# Fitting a minibinder to the strand edges of a molecular chaperone

An exposed β-strand poses a double chemical problem: its backbone needs hydrogen-bond partners, while its side chains need neighbours of suitable shape and polarity. The site on this target, a molecular chaperone from Sphingomonadaceae, presented such strands amid loops bearing both polar and nonpolar groups.

Target sequence: MKKLQLAIFSGALSLLASAPAYASGLQVSPVTVTLTAKETADGLTLSNVGDTTVHAQVRVYHWSQDQDGDRLDPSTGLVISPPMVVLKPGGKQLVRVIRTTPAPAEGQPEDAYRVVIDELPVAREDREGIDFVLRYSLPVFIQPAGEKPAPKLSWSLNKVDGKIGISVANAGLKHAQIADVSIRWPDGRQTVLAPGLLGYALPGVSRTWDTAQPWPTTAPEGTLEVRINGHETQHALPLAGSSR

Starting minibinder, 63 residues: MKKFILEYFDPKDKKLKTVTVLVEKKPDGSILVTVIDPKGDIYSIIIPYVYVKAEIWIYIIIH

In silico complex, binder last:
Amino acid sequence: MKKLQLAIFSGALSLLASAPAYASGLQVSPVTVTLTAKETADGLTLSNVGDTTVHAQVRVYHWSQDQDGDRLDPSTGLVISPPMVVLKPGGKQLVRVIRTTPAPAEGQPEDAYRVVIDELPVAREDREGIDFVLRYSLPVFIQPAGEKPAPKLSWSLNKVDGKIGISVANAGLKHAQIADVSIRWPDGRQTVLAPGLLGYALPGVSRTWDTAQPWPTTAPEGTLEVRINGHETQHALPLAGSSR
Amino acid sequence: MKKFILEYFDPKDKKLKTVTVLVEKKPDGSILVTVIDPKGDIYSIIIPYVYVKAEIWIYIIIH
């Protein structure tokens, strides 16, 4: 059995006519969970909209970030029940997400976990072909007590191997989901740096991403456009206060 | 539409082979993933729009 992996994020598009397709079997709702400091539990619904039985494994990890990206560590701070699910066609299963530790205190950063849901492959020794199996990685955020937290972002652009690199530092107490990153130049032209989800900057973390776009021949002047937690934002280029 | 050519080693005949992966966003916002194997057979899966903002990994298993 040979395995190939493909990560899919929003923005992968074509205008070509689609080939015939069948629906993905395993579905999950919601795709993000947030617990307030007063909430200890919430739920995810796994459902099977396909025509074959689905076996799924659900695991939870503490989510942190370093300069190399996302880090997932085993944790007992968030508990999942049940951790194994079998769904016949049309079946549904509630999976509980339970916080076992206190929420962060007022003034502390929000905490973050990932719930990873793996569809398990079914052995098909008597036939050749290709099967698709899915993995979902869903964020779970635990808000601190007290006032609603907010991100506090500082941006910079840097030249990495002749291309545009994007750096952000989050000095706030809330994560930033970063999406739909582009530059609007003074002539009105737009250069897309990241269609769809670029990534997350957790509280207290600095992140850098490479892009495929060449560094301009002159210092970039224009507007950096980016969506933060679903909200459109704009930043003049060159960026104020950016020394690095 | 994005196109990927993925290479793998087939232990059955000890040759390097390729699959073509096509990724297309449909008008309703869903994502269609199509894999074409070396024999030209076509396999596909659709990811509903509600999951496009989630982090999803698709494993392609070649038997």

Structures were computed rather than measured, and each effect was inferred by comparing predicted interfaces.

Initially, the binder's fifth strand, residues 56–62, paired with target Lys2, Leu4 and Leu6 on one side and Asp131, Val133 and Arg135 on the other. Each step mutated the parent sequence, meaning the best binder so far, and only improvements were carried forward.

## The first strand

In step 1, the predicted outcome of Lys2Gln + Leu6Asn was no real change in binding. Binder Leu6 had rested against target Leu4, while binder Lys2 had only grazed the surface. Neither replacement found a lasting partner and the binder shifted, suggesting that these contacts were dispensable.

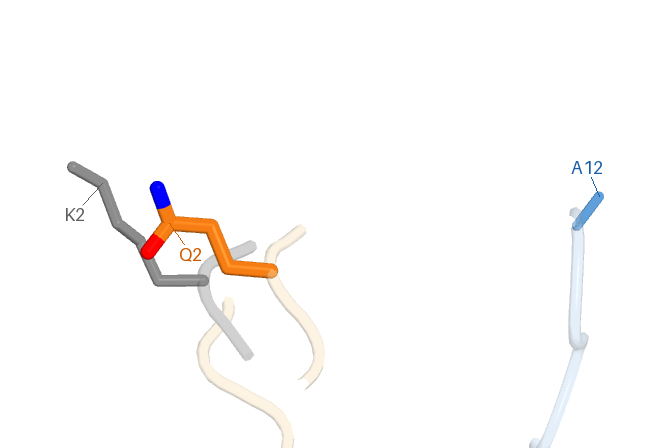
Lys2Gln is shown near target Ala12, with the old side chain gray, the new one orange and the target blue. Each close-up shows one of several predicted models, with close polar atoms joined by dashes; the description keeps to bonds found in a majority of the models.

## The pairing strand and the loop before it

When Tyr51Trp + Glu55His was applied in step 2, predicted binding went down. Binder Tyr51 had nestled among target Gln27, Val28, Val31 and Tyr136, hydrogen-bonding to the Val28 backbone, and Glu55 had formed a salt bridge with target Arg114. The variant could not be placed reliably, so the missing hydroxyl and negative charge were only plausible causes.

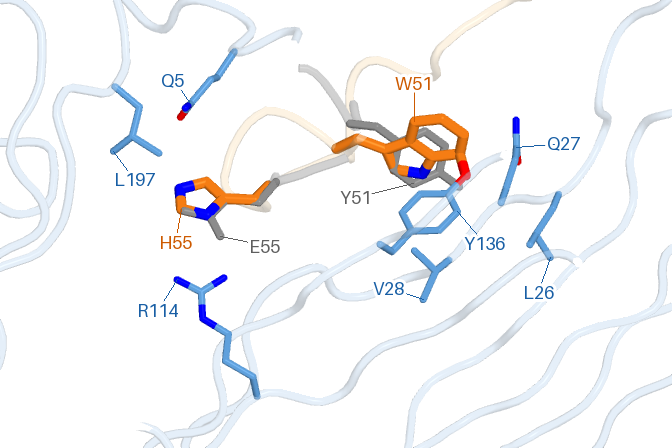
Tyr51Trp + Glu55His is shown with target Gln27, Val28, Arg114 and Tyr136.

In step 3, Lys53Tyr + Ile56Leu pushed predicted binding upward. Where Lys53 had made only glancing contact, Tyr53 lay against target Ala179, Asp180 and Gly196, hydrogen-bonding to Asp180 and, through its backbone, to Gln177. Leu56 kept target Tyr136 and also reached Leu134. The ring appeared to add an anchor, although either mutation could have contributed. Both entered the parent sequence.

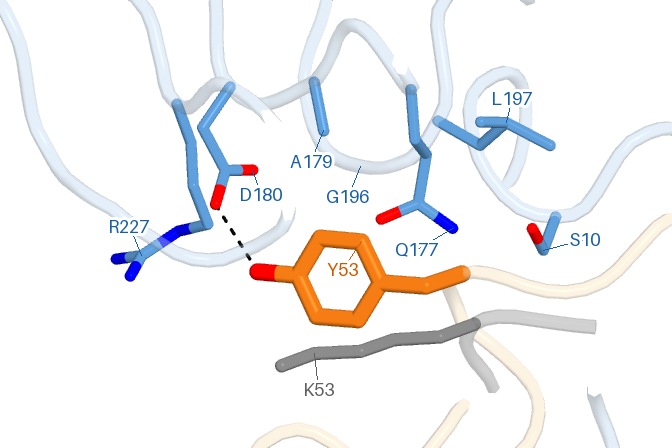
Lys53Tyr is shown with target Gln177, Ala179, Asp180 and Gly196.

For Ile60Gln + His63Ser, step 4, the model expected binding to fall sharply. Ile60 had paired with the target's Leu4 backbone and covered its Leu6 and Phe132; in a different binding arrangement, Gln60 met only target Ile130. Ser63 bonded to target Glu128 but lacked the histidine's hydrogen bonds to Gly129 and Asp131. An amide in a nonpolar patch, a loosened terminus, or both may have dislodged the strand.

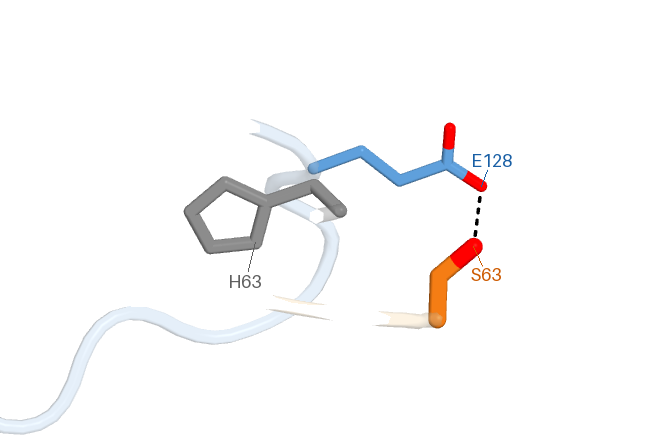
His63Ser is shown beside target Glu128, with the old binder laid onto the new pose.

Against the parent sequence, the Leu56Asp + Tyr59Arg variant of step 5 lost heavily on predicted affinity. Leu56 had contacted target Leu134 and Tyr136, and Tyr59 target Gln5, Val133 and Arg135. No dependable structure emerged, but burying a carboxylate or placing arginine beside arginine would probably have been costly.

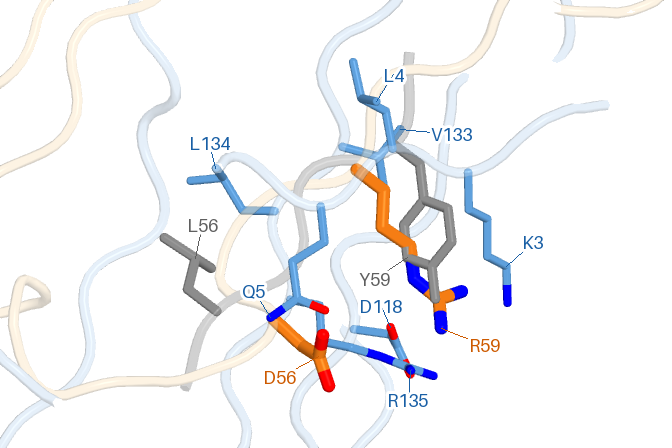
Leu56Asp + Tyr59Arg is shown with target Val133, Leu134 and Arg135.

The computed outcome of Lys39Arg + Leu56Ile, step 6, was essentially unchanged binding. Arg39 preserved the salt bridge to target Glu128, while Ile56 kept target Tyr136 and released Leu134. This tolerated reversal pointed to Tyr53 as the likelier source of the gain in step 3.

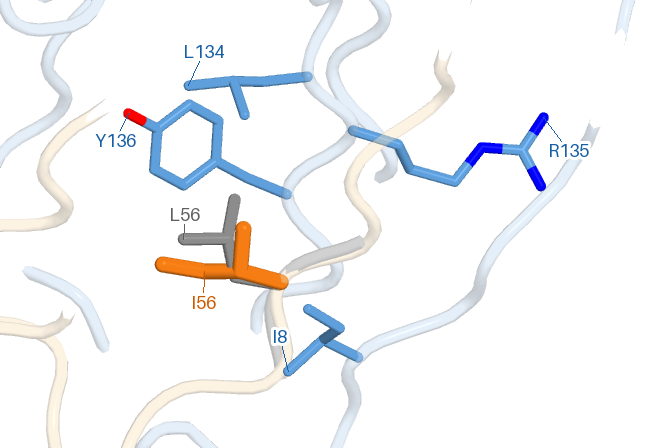
Leu56Ile is shown beside target Leu134 and Tyr136.

When Pro11Met + Val35Leu + Tyr53Gln was applied in step 7, modelled binding went down steeply. The binder shifted, and Gln53 merely brushed target Asp180, Gly196 and Leu197, without the tyrosine's hydrogen bonds. Met11 lost the proline's contact with target Lys2, whereas Leu35 retained target Ile130 and Phe132. Removal of the tyrosine was the likeliest cause, though it was not isolated.

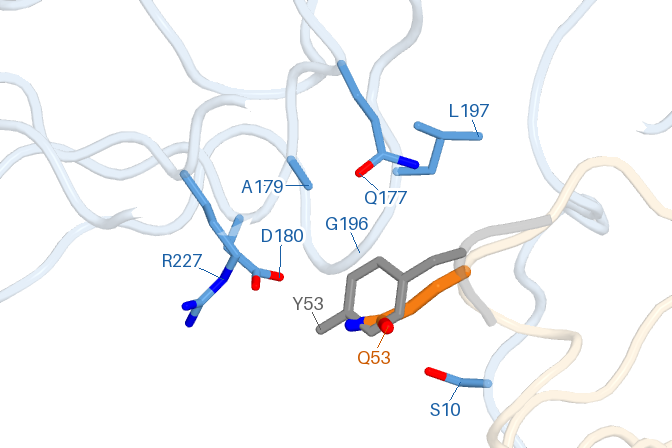
Tyr53Gln is shown with target Asp180, Gly196 and Leu197.

In step 8, Pro11Glu + Trp57Phe moved predicted binding essentially nowhere. As the binder shifted, Phe57 gave up the tryptophan's contacts with target Ala7, Phe9 and Ser137 but kept its packing and backbone pairing with Arg135. Glu11 lost contact with target Lys2. Neither the large indole nor the proline seemed necessary.

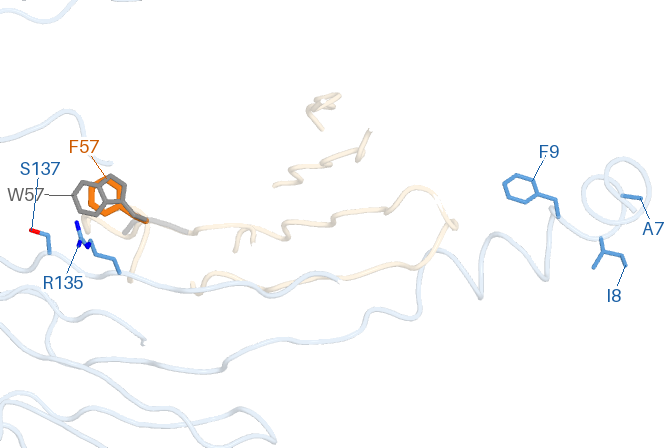
Trp57Phe is shown with target Ala7, Phe9, Arg135 and Ser137.

## The sheet over target Phe132

For Asp37Glu + Ile45Met, step 9, the model expected binding to fall. Glu37 settled against target Ile130, and Met45 kept target Phe132 while exchanging Ser24 for Ala23 and Leu134. The binder shifted, perhaps to accommodate the longer side chains, but the contacts did not clearly explain the loss.

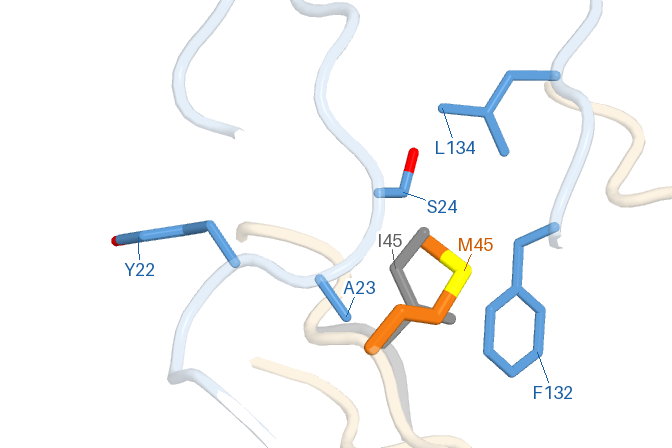
Ile45Met is shown with target Ala23, Ser24, Phe132 and Leu134.

The Tyr43Asn + Leu56Met + Ile61Met variant of step 10 tied with the parent sequence on predicted affinity. Asn43 lost target Gly129 but still met Ile130 and Phe132, adding a hydrogen bond to the Ile130 backbone. Met56 retained target Tyr136, and Met61 kept target Val133 and the backbone pairing with Asp131. Flexible nonpolar chains apparently served adequately at 56 and 61.

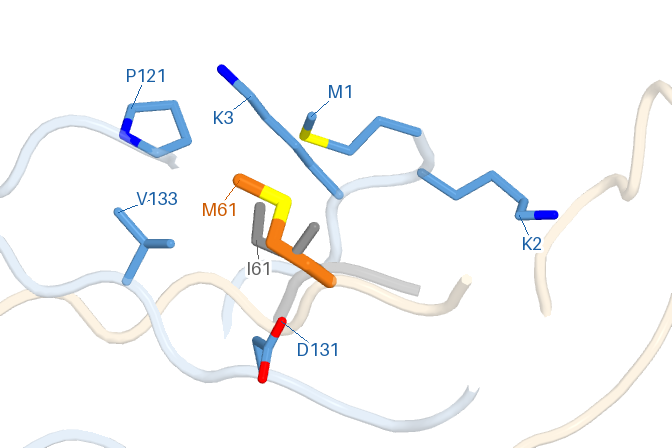
Ile61Met is shown with target Met1, Lys3, Pro121, Asp131 and Val133.

## The loop near target Asp180 and the adjoining strands

In step 11, the predicted outcome of Pro11Glu + Ile45Leu + Tyr53Phe was a loss of binding. Phe53 still covered target Ala179, Asp180 and Gly196, but the hydrogen bonds to Asp180 and Gln177 disappeared. Because Leu45 kept the isoleucine's partners and Glu11 had been tolerated earlier, the result suggested a role for the tyrosine hydroxyl.

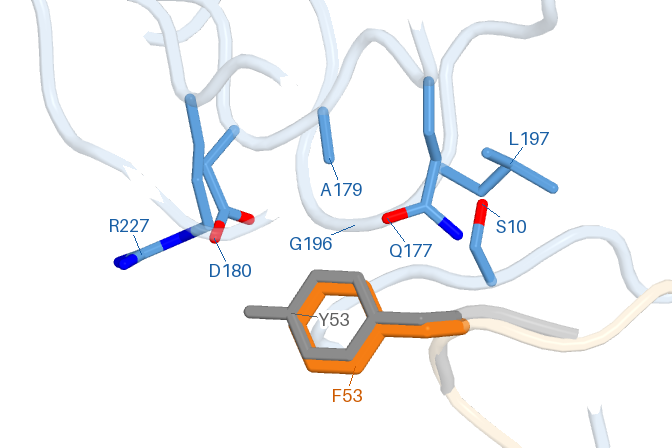
Tyr53Phe is shown with target Gln177, Ala179 and Asp180.

When Ala54Thr + Trp57Glu was applied in step 12, predicted binding went up. Glu57 shed the tryptophan's peripheral contacts but stayed paired with and packed against target Arg135. Thr54 only skimmed target Val31, on which alanine had rested. A negative charge near that arginine may have helped, although no salt bridge appeared and neither mutation was tested alone. Both joined the parent sequence.

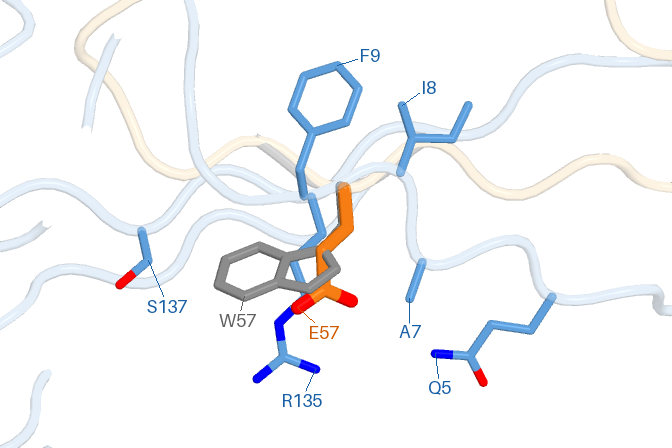
Trp57Glu is shown with target Gln5, Phe9 and Arg135.

In step 13, Glu7Leu + Phe9Trp + Tyr51Trp pushed computed binding downward. Binder positions 7 and 9 had scarcely engaged the target, and their replacements made no lasting contact. Trp51 retained only target Val31, losing Gln27, Tyr136 and the hydrogen bond to Val28. Consistent with step 2, this niche seemed to suit a phenol better than a bulkier indole.

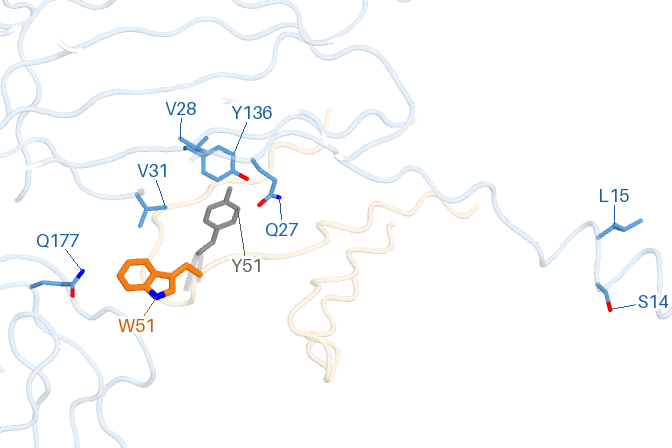
Tyr51Trp is shown with target Gln27, Val28, Val31 and Tyr136.

For Tyr53Ile + Ile61Leu, step 14, the model expected weaker binding. Ile53 kept the backbone bond to target Gln177 but none of the tyrosine's contacts with Ala179, Asp180, Gly196 or Arg227. Leu61 remained paired with target Asp131 yet no longer packed against it or Val133. Backbone bonds apparently could not compensate for the lost side-chain fit.

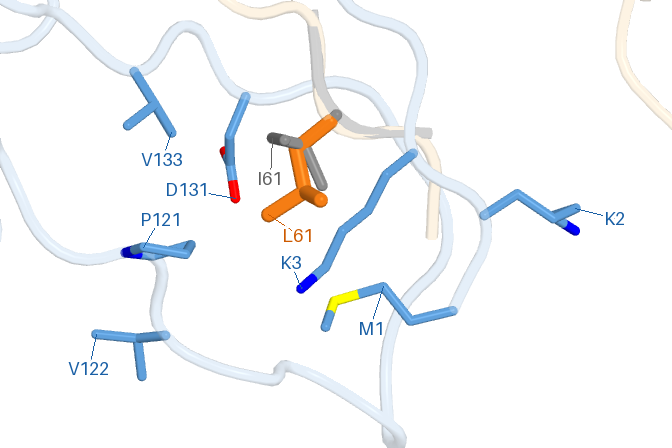
Ile61Leu is shown with target Lys3, Asp131 and Val133.

Against the parent sequence, the Tyr43Leu + Val50Gln + Val52Trp variant of step 15 lost greatly on modelled affinity. Leu43 still touched target Ile130 and Phe132, Gln50 remained peripheral, and Trp52 kept the backbone bond to target Leu197. Binder Tyr53 and Ile61 lost contact with target Arg227 and Lys3 respectively, but these modest changes left the size of the drop unexplained.

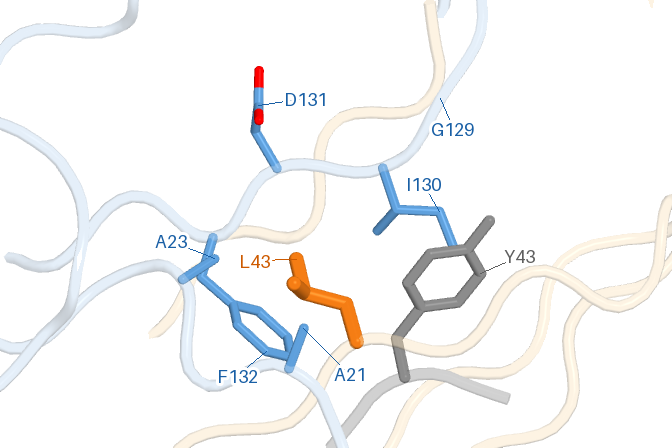
Tyr43Leu is shown with target Ala23, Ile130 and Phe132.

## The seam with the target's amino terminus

The predicted outcome of Lys25Arg + Val50Lys + Ile58Val, step 16, was a gain in binding. From positions that had contributed little contact, Arg25 hydrogen-bonded to target Ser10 and Lys50 to target Gln27. Val58 kept target Phe132 and Leu134 and paired with the Leu6 backbone, perhaps because its smaller size let the strands approach. Any of these could have helped, and all entered the parent sequence.

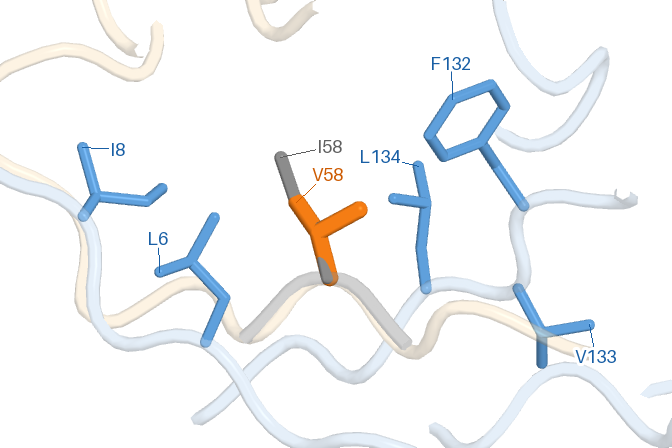
Ile58Val is shown with target Leu6, Phe132 and Leu134.

When Ile45Leu + Ile62Pro was applied in step 17, predicted binding stayed flat. Leu45 kept target Ala23 and Phe132 but lost Ser24. Pro62, which has no amide hydrogen, forfeited the pairing with target Lys2 and the packing against Leu4. A new contact between binder Ile60 and target Ile130 may have compensated.

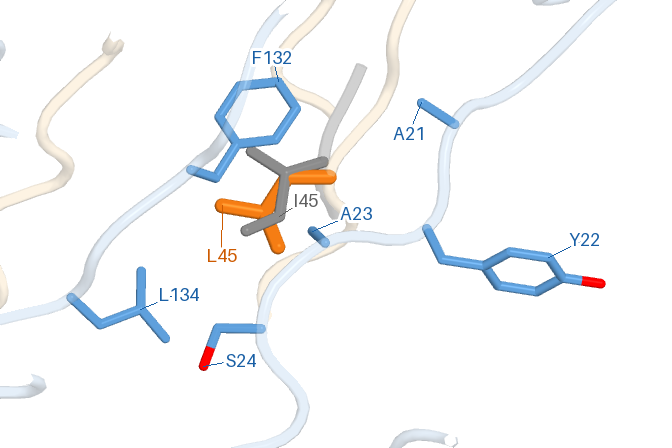
Ile45Leu is shown with target Ala23, Ser24 and Phe132.

In step 18, Thr18Glu + Ile62Pro pushed modelled binding neither up nor down. Position 18 had no persistent target partner before or after, and Pro62 again released target Lys2 and Leu4 while binder Ile60 gained target Ile130. Pairing at position 62 therefore appeared expendable.

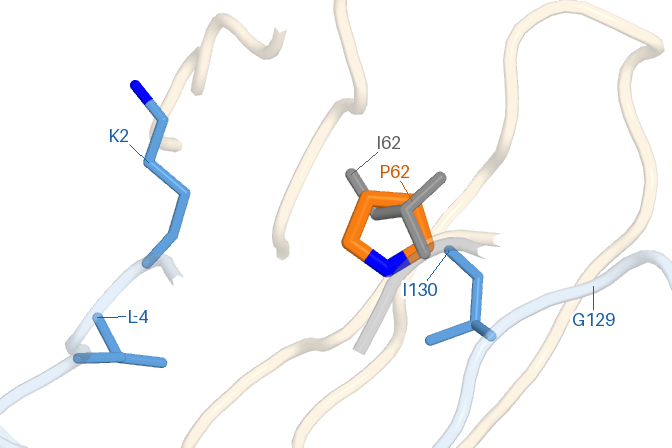
Ile62Pro is shown with target Lys2, Leu4, Gly129 and Ile130.

## The whole interface

The best design came from step 16 and carried Lys25Arg + Val50Lys + Lys53Tyr + Ala54Thr + Ile56Leu + Trp57Glu + Ile58Val. Its interface was modelled with confidence, and it was predicted to bind far better than the starting design.

Final sequence: MKKFILEYFDPKDKKLKTVTVLVERKPDGSILVTVIDPKGDIYSIIIPYKYVYTELEVYIIIH

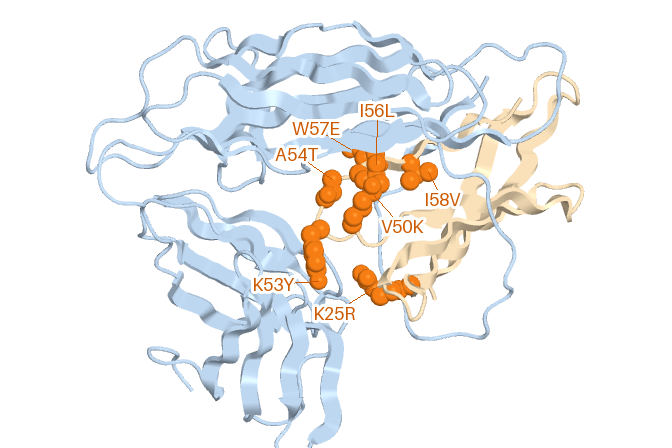
The final complex is shown with the target pale blue, the binder pale orange and the side chains that differ from the start as orange spheres.

The predictions favored a binder strand paired along both edges, with nonpolar side chains at 56, 58 and 60 facing target Phe132, Leu134 and Tyr136. On its other face, they favored Tyr59 and isoleucine or methionine at 61 against target Val133, with glutamate suitable at 57 beside target Arg135. In the preceding loop, tyrosine was preferred at 51 and 53, probably because it combined ring packing with hydrogen bonding. Around this core, the best model paired binder Glu55 with target Arg114 and placed long hydrogen-bond donors at 25 and 50.

The predictions disfavored variants that replaced either loop tyrosine, brought aspartate to 56 or glutamine to 60, or carried Asp37Glu + Ile45Met or Tyr43Leu + Val50Gln + Val52Trp. Binder positions 2, 6, 11, 18 and 62 appeared more forgiving. Because mutations always came in groups, each single-position preference remained an inference.